Researcher: A phenylalanine on one helix of our target, a bacterial two-component transcriptional regulator of the winged helix family, sits among several of the binder's side chains. The target sequence is: MVEVLIVEDDVDLRKILEFSLERAGYKTVQAGSAEAGLELVSDRTRLILLDVMLPGMSGYEFASVLREKGYKTPVIFLTARSSEEDLLSGFASGGDDYMGKPFSTAELLARIGAVLKRSTPGCSGSVSCGPLTIDLDMEKVFLDGAEVLFSRKEYEILTFLIQHQGTLFTRSQIIKALWLDAPYVIDRTVDVHIAHIRSKLDVHKGLLISRVGFGYGLKYEA

The starting binder, a two-helix miniprotein, is: MSRRERRERERRRRILRRQLNAALRRYREAKAIYERYYERFEEVEDELERGPSEEKLREFRALEVNIEEQFERVERLQDEALVIADAFLQVL

Predicted structure:
């Protein structure tokens, strides 16, 4: 699961950020201050949501210390004003971004997706369908460059579909391909797995196309 | 911002906080049930892969039905929580 550190002093905002990220499949770690955030950041941290306006150590100071410690973790700065965006462009690395308040949960997730996509692995043995990448050698799945954990059967289904992207497979075809000698598997069994995969894809669930009478497939339309 | 505007903003925040807390609790409870069913579903699937069992097959079929019902409930509760969260973001 992709771990996101939230550095925000407003309890209500932290709660909304946590909900939005958790529904999208991210693990959250929360800090109510920049000082606490610096203690919680680690090599597991894939992205930081950072309020610029923090009591005590400011978001600017947090970002400076973060880079001094050698962390290259992407940061999304939460700003109240466009003039802060101009200042933040002077502090941001090439992988960082900013987002002005107020924002919607959809705008938040879109921005996170864009930032994470810039760090998507591009190694040999990988297959991609837009933001979804599967490293076939390591048997790891990435969304916007962030690893997402899937069960063995879910991985097998995803791998089958991504290797034939653009093609729809009926539930019977999926069963025949992935469940050899398994009389306990019926169409509903496939539907249960597909729904869980789709929930893990969350904002990218549109990659997983379903069409009555034709089945399931993966397709990216940029 | 006037003191009256700050008080009104704080009242709206209190109302939305209560609504969000209730919606999140219902969503998280439903999500936990769904994930527990799905985890058990995968365990039973592994067991059936290793060998037939009428008892395990009956459990598997019941889980499939329960999971489908819980998935729909989770989706509804998630949508409700999102509406409240977006409204709350506008007053923060």
């Amino acid at each position: 699961m992709v771990e996101v550190l939230i550095v925000e002093d407003d309890v209500d905002l932290r709660k909304i950020l946590e909900f939005s990220l958790e529904r999208a499949g991210y693990k959250t770690v929360q800090a109510g201050s920049a000082e606490a955030g610096l203690e919680l950041v680690s090599d597991r941290t894939r992205l930081i949501l950072l309020d610029v306006m923090l009591p005590g150590m400011s978001g600017y100071e947090f970002a400076s210390v973060l880079r001094e410690k050698g962390y290259k973790t992407p940061v999304i700065f939460l700003t109240a004003r466009s003039s802060e965006e101009d200042l933040l462009s002077g502090f941001a690395s090439g992988g960082d971004d900013y987002m002005g308040k107020p924002f919607s949960t959809a705008e938040l997730l879109a921005r996170i997706g864009a930032v994470l996509k810039r760090s998507t692995p591009g190694c040999s043995g990988s297959v991609s369908c837009g933001p979804l990448t599967i490293d076939l050698d390591m048997e790891k799945v990435f969304l916007d460059g962030a690893e997402v954990l899937f069960s063995r059967k879910e991985y097998e289904i995803l791998t089958f579909l991504i290797q034939h992207q653009g093609t729809l497979f009926t539930r019977s075809q999926i069963i025949k391909a992935l469940w050899l000698d398994a009389p306990y598997v019926i169409d509903r069994t496939v539907d249960v797995h597909i729904a869980h995969i789709r929930s893990k894809l969350d904002v990218h669930k549109g990659l997983l196309i379903s069409r009555v009478g034709f089945g399931y497939g993966l397709k990216y339309e940029a | 911002m006037s003191r009256r505007e700050r008080r009104e903003r704080e009242r709206r925040r209190r109302i939305l906080r209560r609504q969000l807390n209730a919606a999140l609790r219902r969503y998280r409870e439903a999500k936990a049930i769904y994930e527990r069913y799905y985890e058990r579903f995968e365990e039973v699937e592994d067991e059936l892969e290793r060998g037939p069992s009428e008892e395990k097959l009956r459990e598997f079929r019941a889980l499939e039905v329960n999971i489908e019902e819980q998935f729909e409930r989770v989706e509804r509760l998630q949508d409700e929580a999102l509406v409240i969260a977006d409204a709350f973001l506008q007053v923060l």

Modeller: That is target F19, and a second patch surrounds target V192. All structures and binding effects here are computed, not measured. Each mutant is compared with the template, the best design so far.

Researcher: Is predicted binding impaired by R13A, F41S and Q78K together?

Modeller: Yes, impaired. On the binder's first helix, position 13 loses salt bridges to target D10 and D12, and position 41 stops covering target T189, V192 and H193. K78, on the second helix, gains a salt bridge to target D202. This mutant cannot separate their effects.

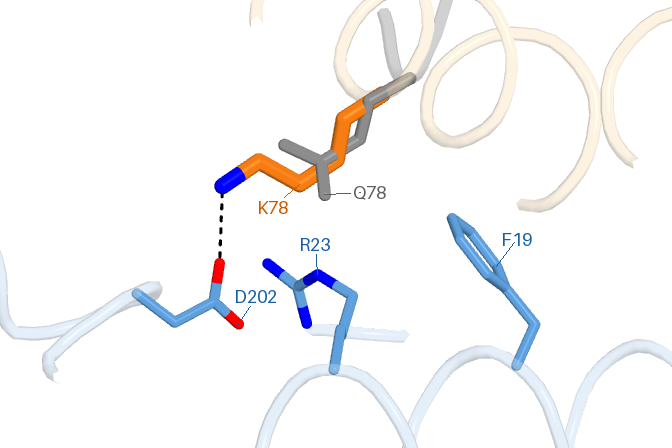
Q78K near target F19, R23 and D202, with the old side chain gray, the new one orange and target residues blue. Throughout, dashed lines are the polar contacts of just the one model drawn; a bond that most other predictions lack is treated as absent in the text.

Researcher: Weaker or stronger in prediction: the binder with F71W?

Modeller: Weaker. On the second helix, phenylalanine rests against target A195, while tryptophan meets S199 instead. The larger ring may not fit over that small alanine.

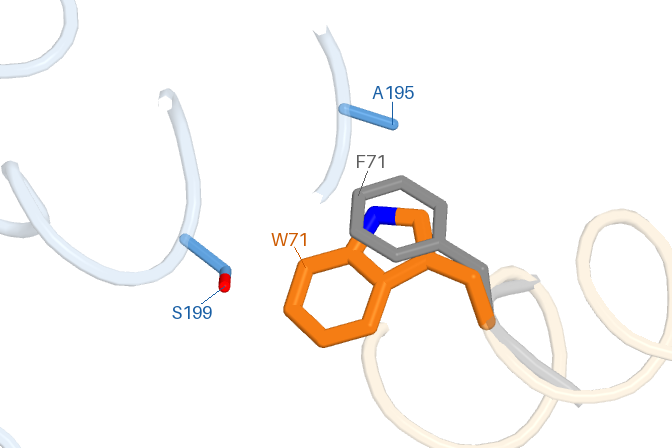
F71W with target A195 and S199.

Researcher: Is the mutant with E68L and L82V predicted to be better, worse or the same?

Modeller: Better, so it becomes the template. E68 paired with target R188 but sat near the like charge of D191. Leucine lies against both and V192, plausibly trading repulsion for nonpolar contact. V82 keeps target F19 and R23 but loses T105. Either replacement could be responsible.

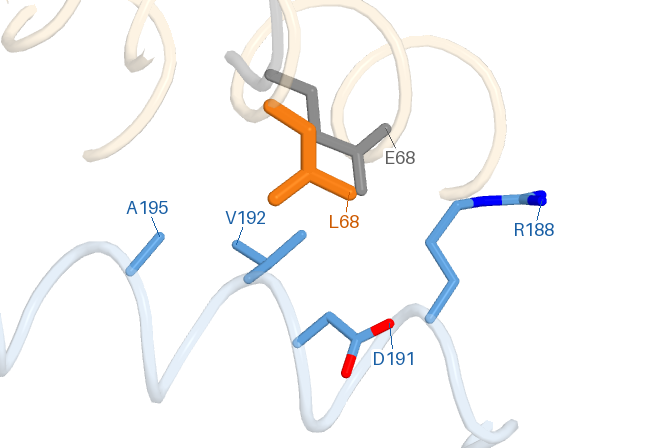
E68L with target R188, D191, V192 and A195.

Researcher: Does the mutant with R13N, F41L and E49K outperform the template?

Modeller: No, it is predicted to underperform. N13 lacks arginine's salt bridges to target D10 and D12, and L41 keeps target V192 but loses H193. K49's closer contact with target Y184 apparently doesn't compensate.

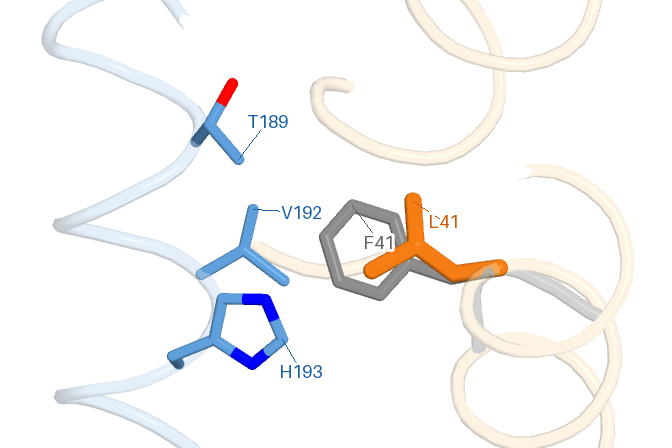
F41L with target T189, V192 and H193.

Researcher: Does Q78K alone impair predicted binding?

Modeller: Not at all; it enhances it and joins the template. Like glutamine, lysine lies against target R23, but it adds a salt bridge to D202, which seems to outweigh the nearby positive charges of R23 and K205. The first mutant's loss therefore probably came from its other replacements.

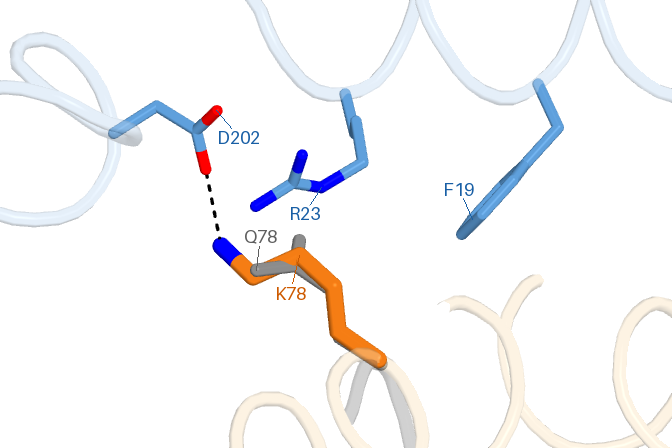
Q78K with target F19, R23 and D202.

Researcher: Weaker or stronger with A85R and L92Y?

Modeller: Neither, in prediction, so the template stays. A85 touched target I16 and F19, and the terminal L92 touched D12 and L13. Neither new side chain holds a contact, and binder R13's salt bridges vanish too. The contacts don't explain this tolerance.

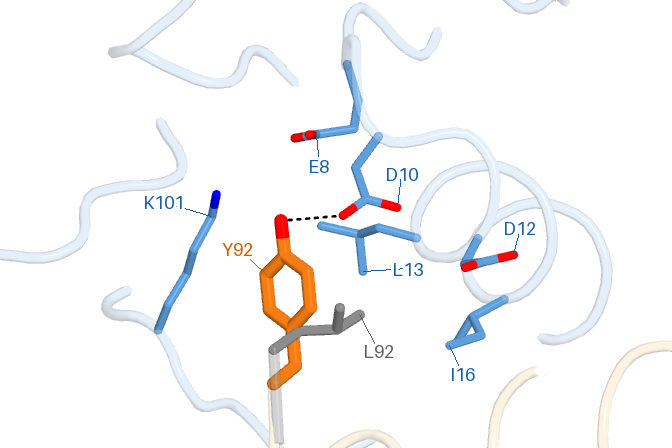
L92Y with target E8, D10, D12, L13, I16 and K101.

Researcher: Is F41S alone better, worse or the same?

Modeller: Worse, as modelled. Phenylalanine covers target V192 and H193, which the small, polar serine cannot reach. Binder E45 gains hydrogen bonds to target W179 and Y184, but the lost ring appears to matter more.

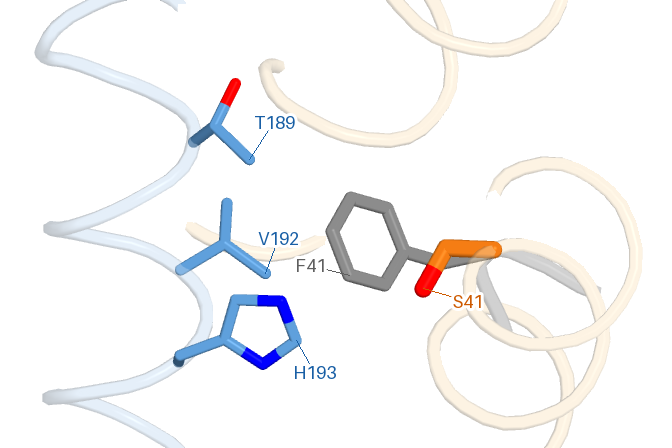
F41S with target T189, V192 and H193.

Researcher: Would L68Q with E75D outperform the template?

Modeller: No, it is predicted to fall far short. Q68 hydrogen-bonds to target R188 but gives up leucine's contacts with D191 and V192. The shorter D75 loses glutamate's salt bridge to target K205. Both nonpolar coverage and reach may matter.

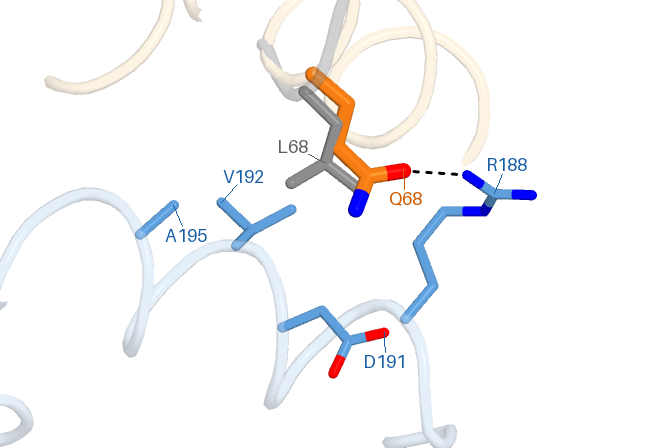
L68Q with target R188, D191, V192 and A195.

Researcher: Do Y27Q, Y38Q and R61W impair predicted binding?

Modeller: Yes, severely. In the template, Y27 leans on target F19; Y38 covers target V192 and H196 and hydrogen-bonds to E154 and H193; and R61 bonds to target Y184's backbone. The mutant cannot be placed reliably on the target, so its contacts are unknown.

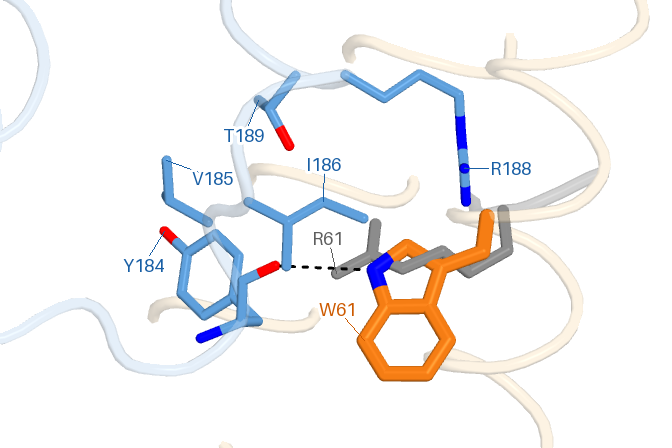
R61W with target Y184, V185, I186, R188 and T189.

Researcher: Weaker or stronger with V65I?

Modeller: Neither, by prediction, and valine stays. Both side chains rest against target R188 from the second helix, so the extra carbon seems to add little.

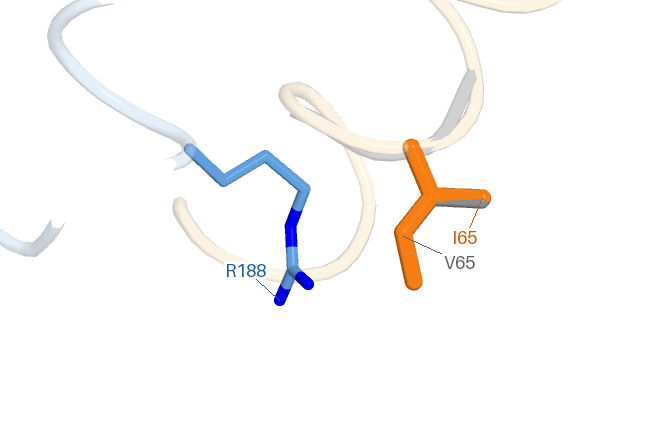
V65I with target R188.

Researcher: Better, worse or the same with E49I, R61F and V65D?

Modeller: Far worse, as computed. I49 settles against target Y184. F61 keeps target I186 but cannot make arginine's hydrogen bond to the Y184 backbone. D65 pairs with target R188 while binder E64 loses that partner, so this salt bridge may simply have moved.

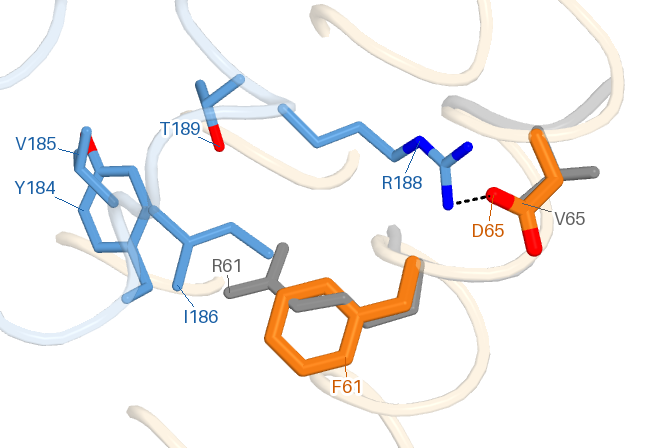
R61F and V65D with target Y184, V185, I186, R188 and T189.

Researcher: Does combining L20R, E64R and F71Y beat the template?

Modeller: No, it is predicted to do much worse. R20 leaves target I16 and pairs with D12, near the like charge of K15. R64 loses glutamate's salt bridge to target R188 and hydrogen bond to T189, and Y71 loses hold of target A195 and S199. Placing arginine against R188 is a plausible cause, though not isolated.

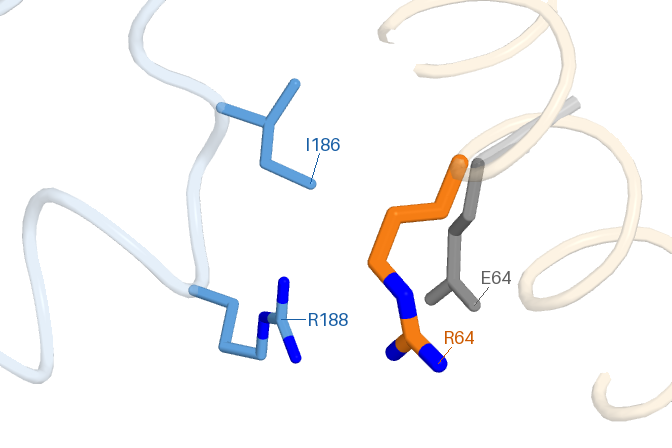
E64R with target I186 and R188, the old binder laid onto the new pose.

Researcher: Is predicted binding impaired by Y38L with R61S?

Modeller: Yes, greatly. L38 retains only target H196, losing V192 and the hydrogen bonds to E154 and H193. S61 bonds to target R188 but abandons Y184 and I186. Both seem too short for the original contacts.

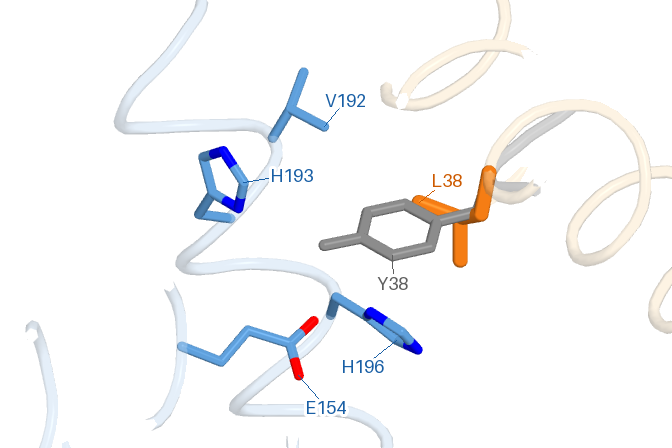
Y38L with target E154, V192, H193 and H196.

Researcher: Weaker or stronger with Y34F, E49A and F71Y?

Modeller: Stronger in prediction, making this the template. F34 gives up a hydrogen bond to target H196 but lies against it and S199, while binder E35 now bonds to H196. Position 49 still only grazes target Y184. Y71 keeps target A195 and S199 this time, suggesting its earlier loss depended on the accompanying replacements. None earns individual credit.

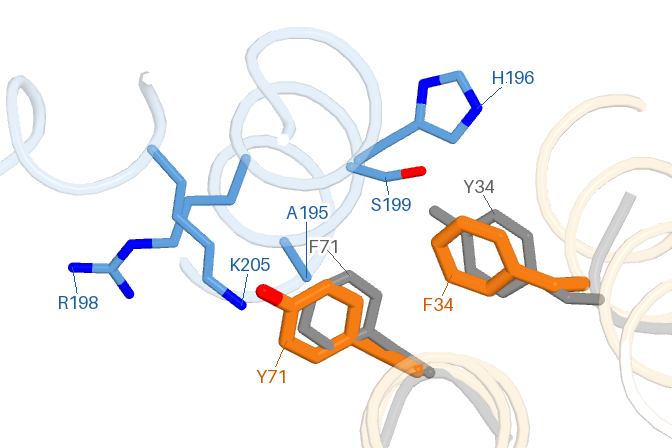
F71Y and Y34F with target A195, H196, R198, S199 and K205.

Researcher: Better, worse or the same with Y27F, L57N and A85L?

Modeller: About the same, as predicted, so none is kept. F27 loses target F19, N57 loosens from Y184, and L85 loses I16 and F19. The contacts leave the unchanged outcome unexplained.

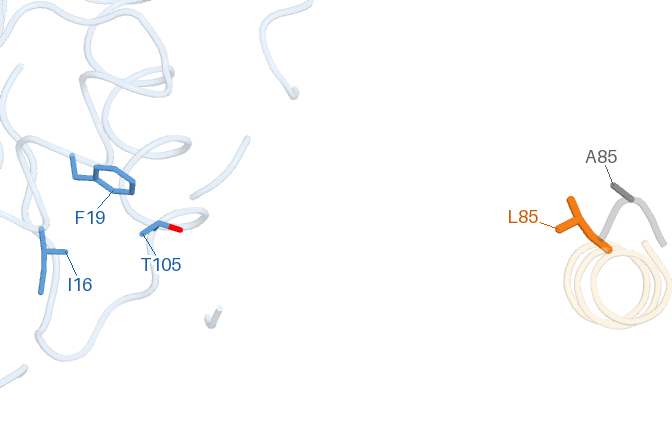
A85L with target I16, F19 and T105.

Researcher: Which design is best overall?

Modeller: The one carrying Y34F, E49A, E68L, F71Y, Q78K and L82V, predicted to bind far better than the start, with a confidently modelled interface: MSRRERRERERRRRILRRQLNAALRRYREAKAIFERYYERFEEVEDELARGPSEEKLREFRALEVNILEQYERVERLKDEAVVIADAFLQVL

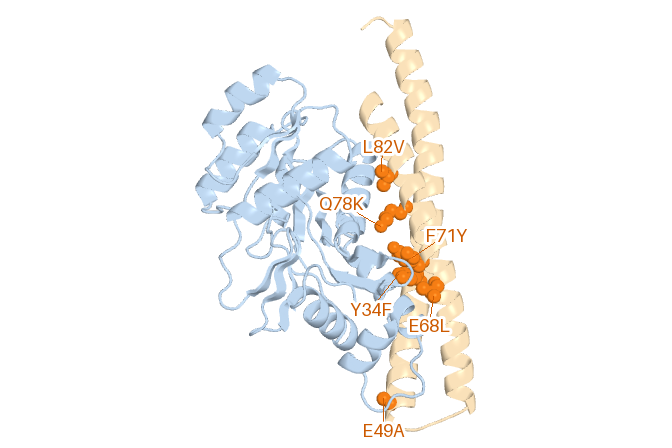
The final complex, with the target pale blue, the binder pale orange and side chains differing from the start as orange spheres.

Researcher: What does this target want from a binder?

Modeller: The predictions favor covering target V192, H193, A195 and H196 with rings and nonpolar side chains: phenylalanine at binder 41, phenylalanine or tyrosine at 71 and, on evidence from combined replacements, tyrosine at 38 and leucine at 68.

Around that patch, they favor lysine at binder 78 for target D202. Less certainly, they favor long glutamates at 64 and 75 for target R188 and K205, and arginine at 61 for the Y184 backbone. The patch around target I16 and F19 seems more forgiving, tolerating changes at binder 27, 85 and 92.

They argue against serine at 41 and tryptophan at 71 and, more tentatively, against shortening 38, replacing R61, making 68 polar or reversing the charge at 64.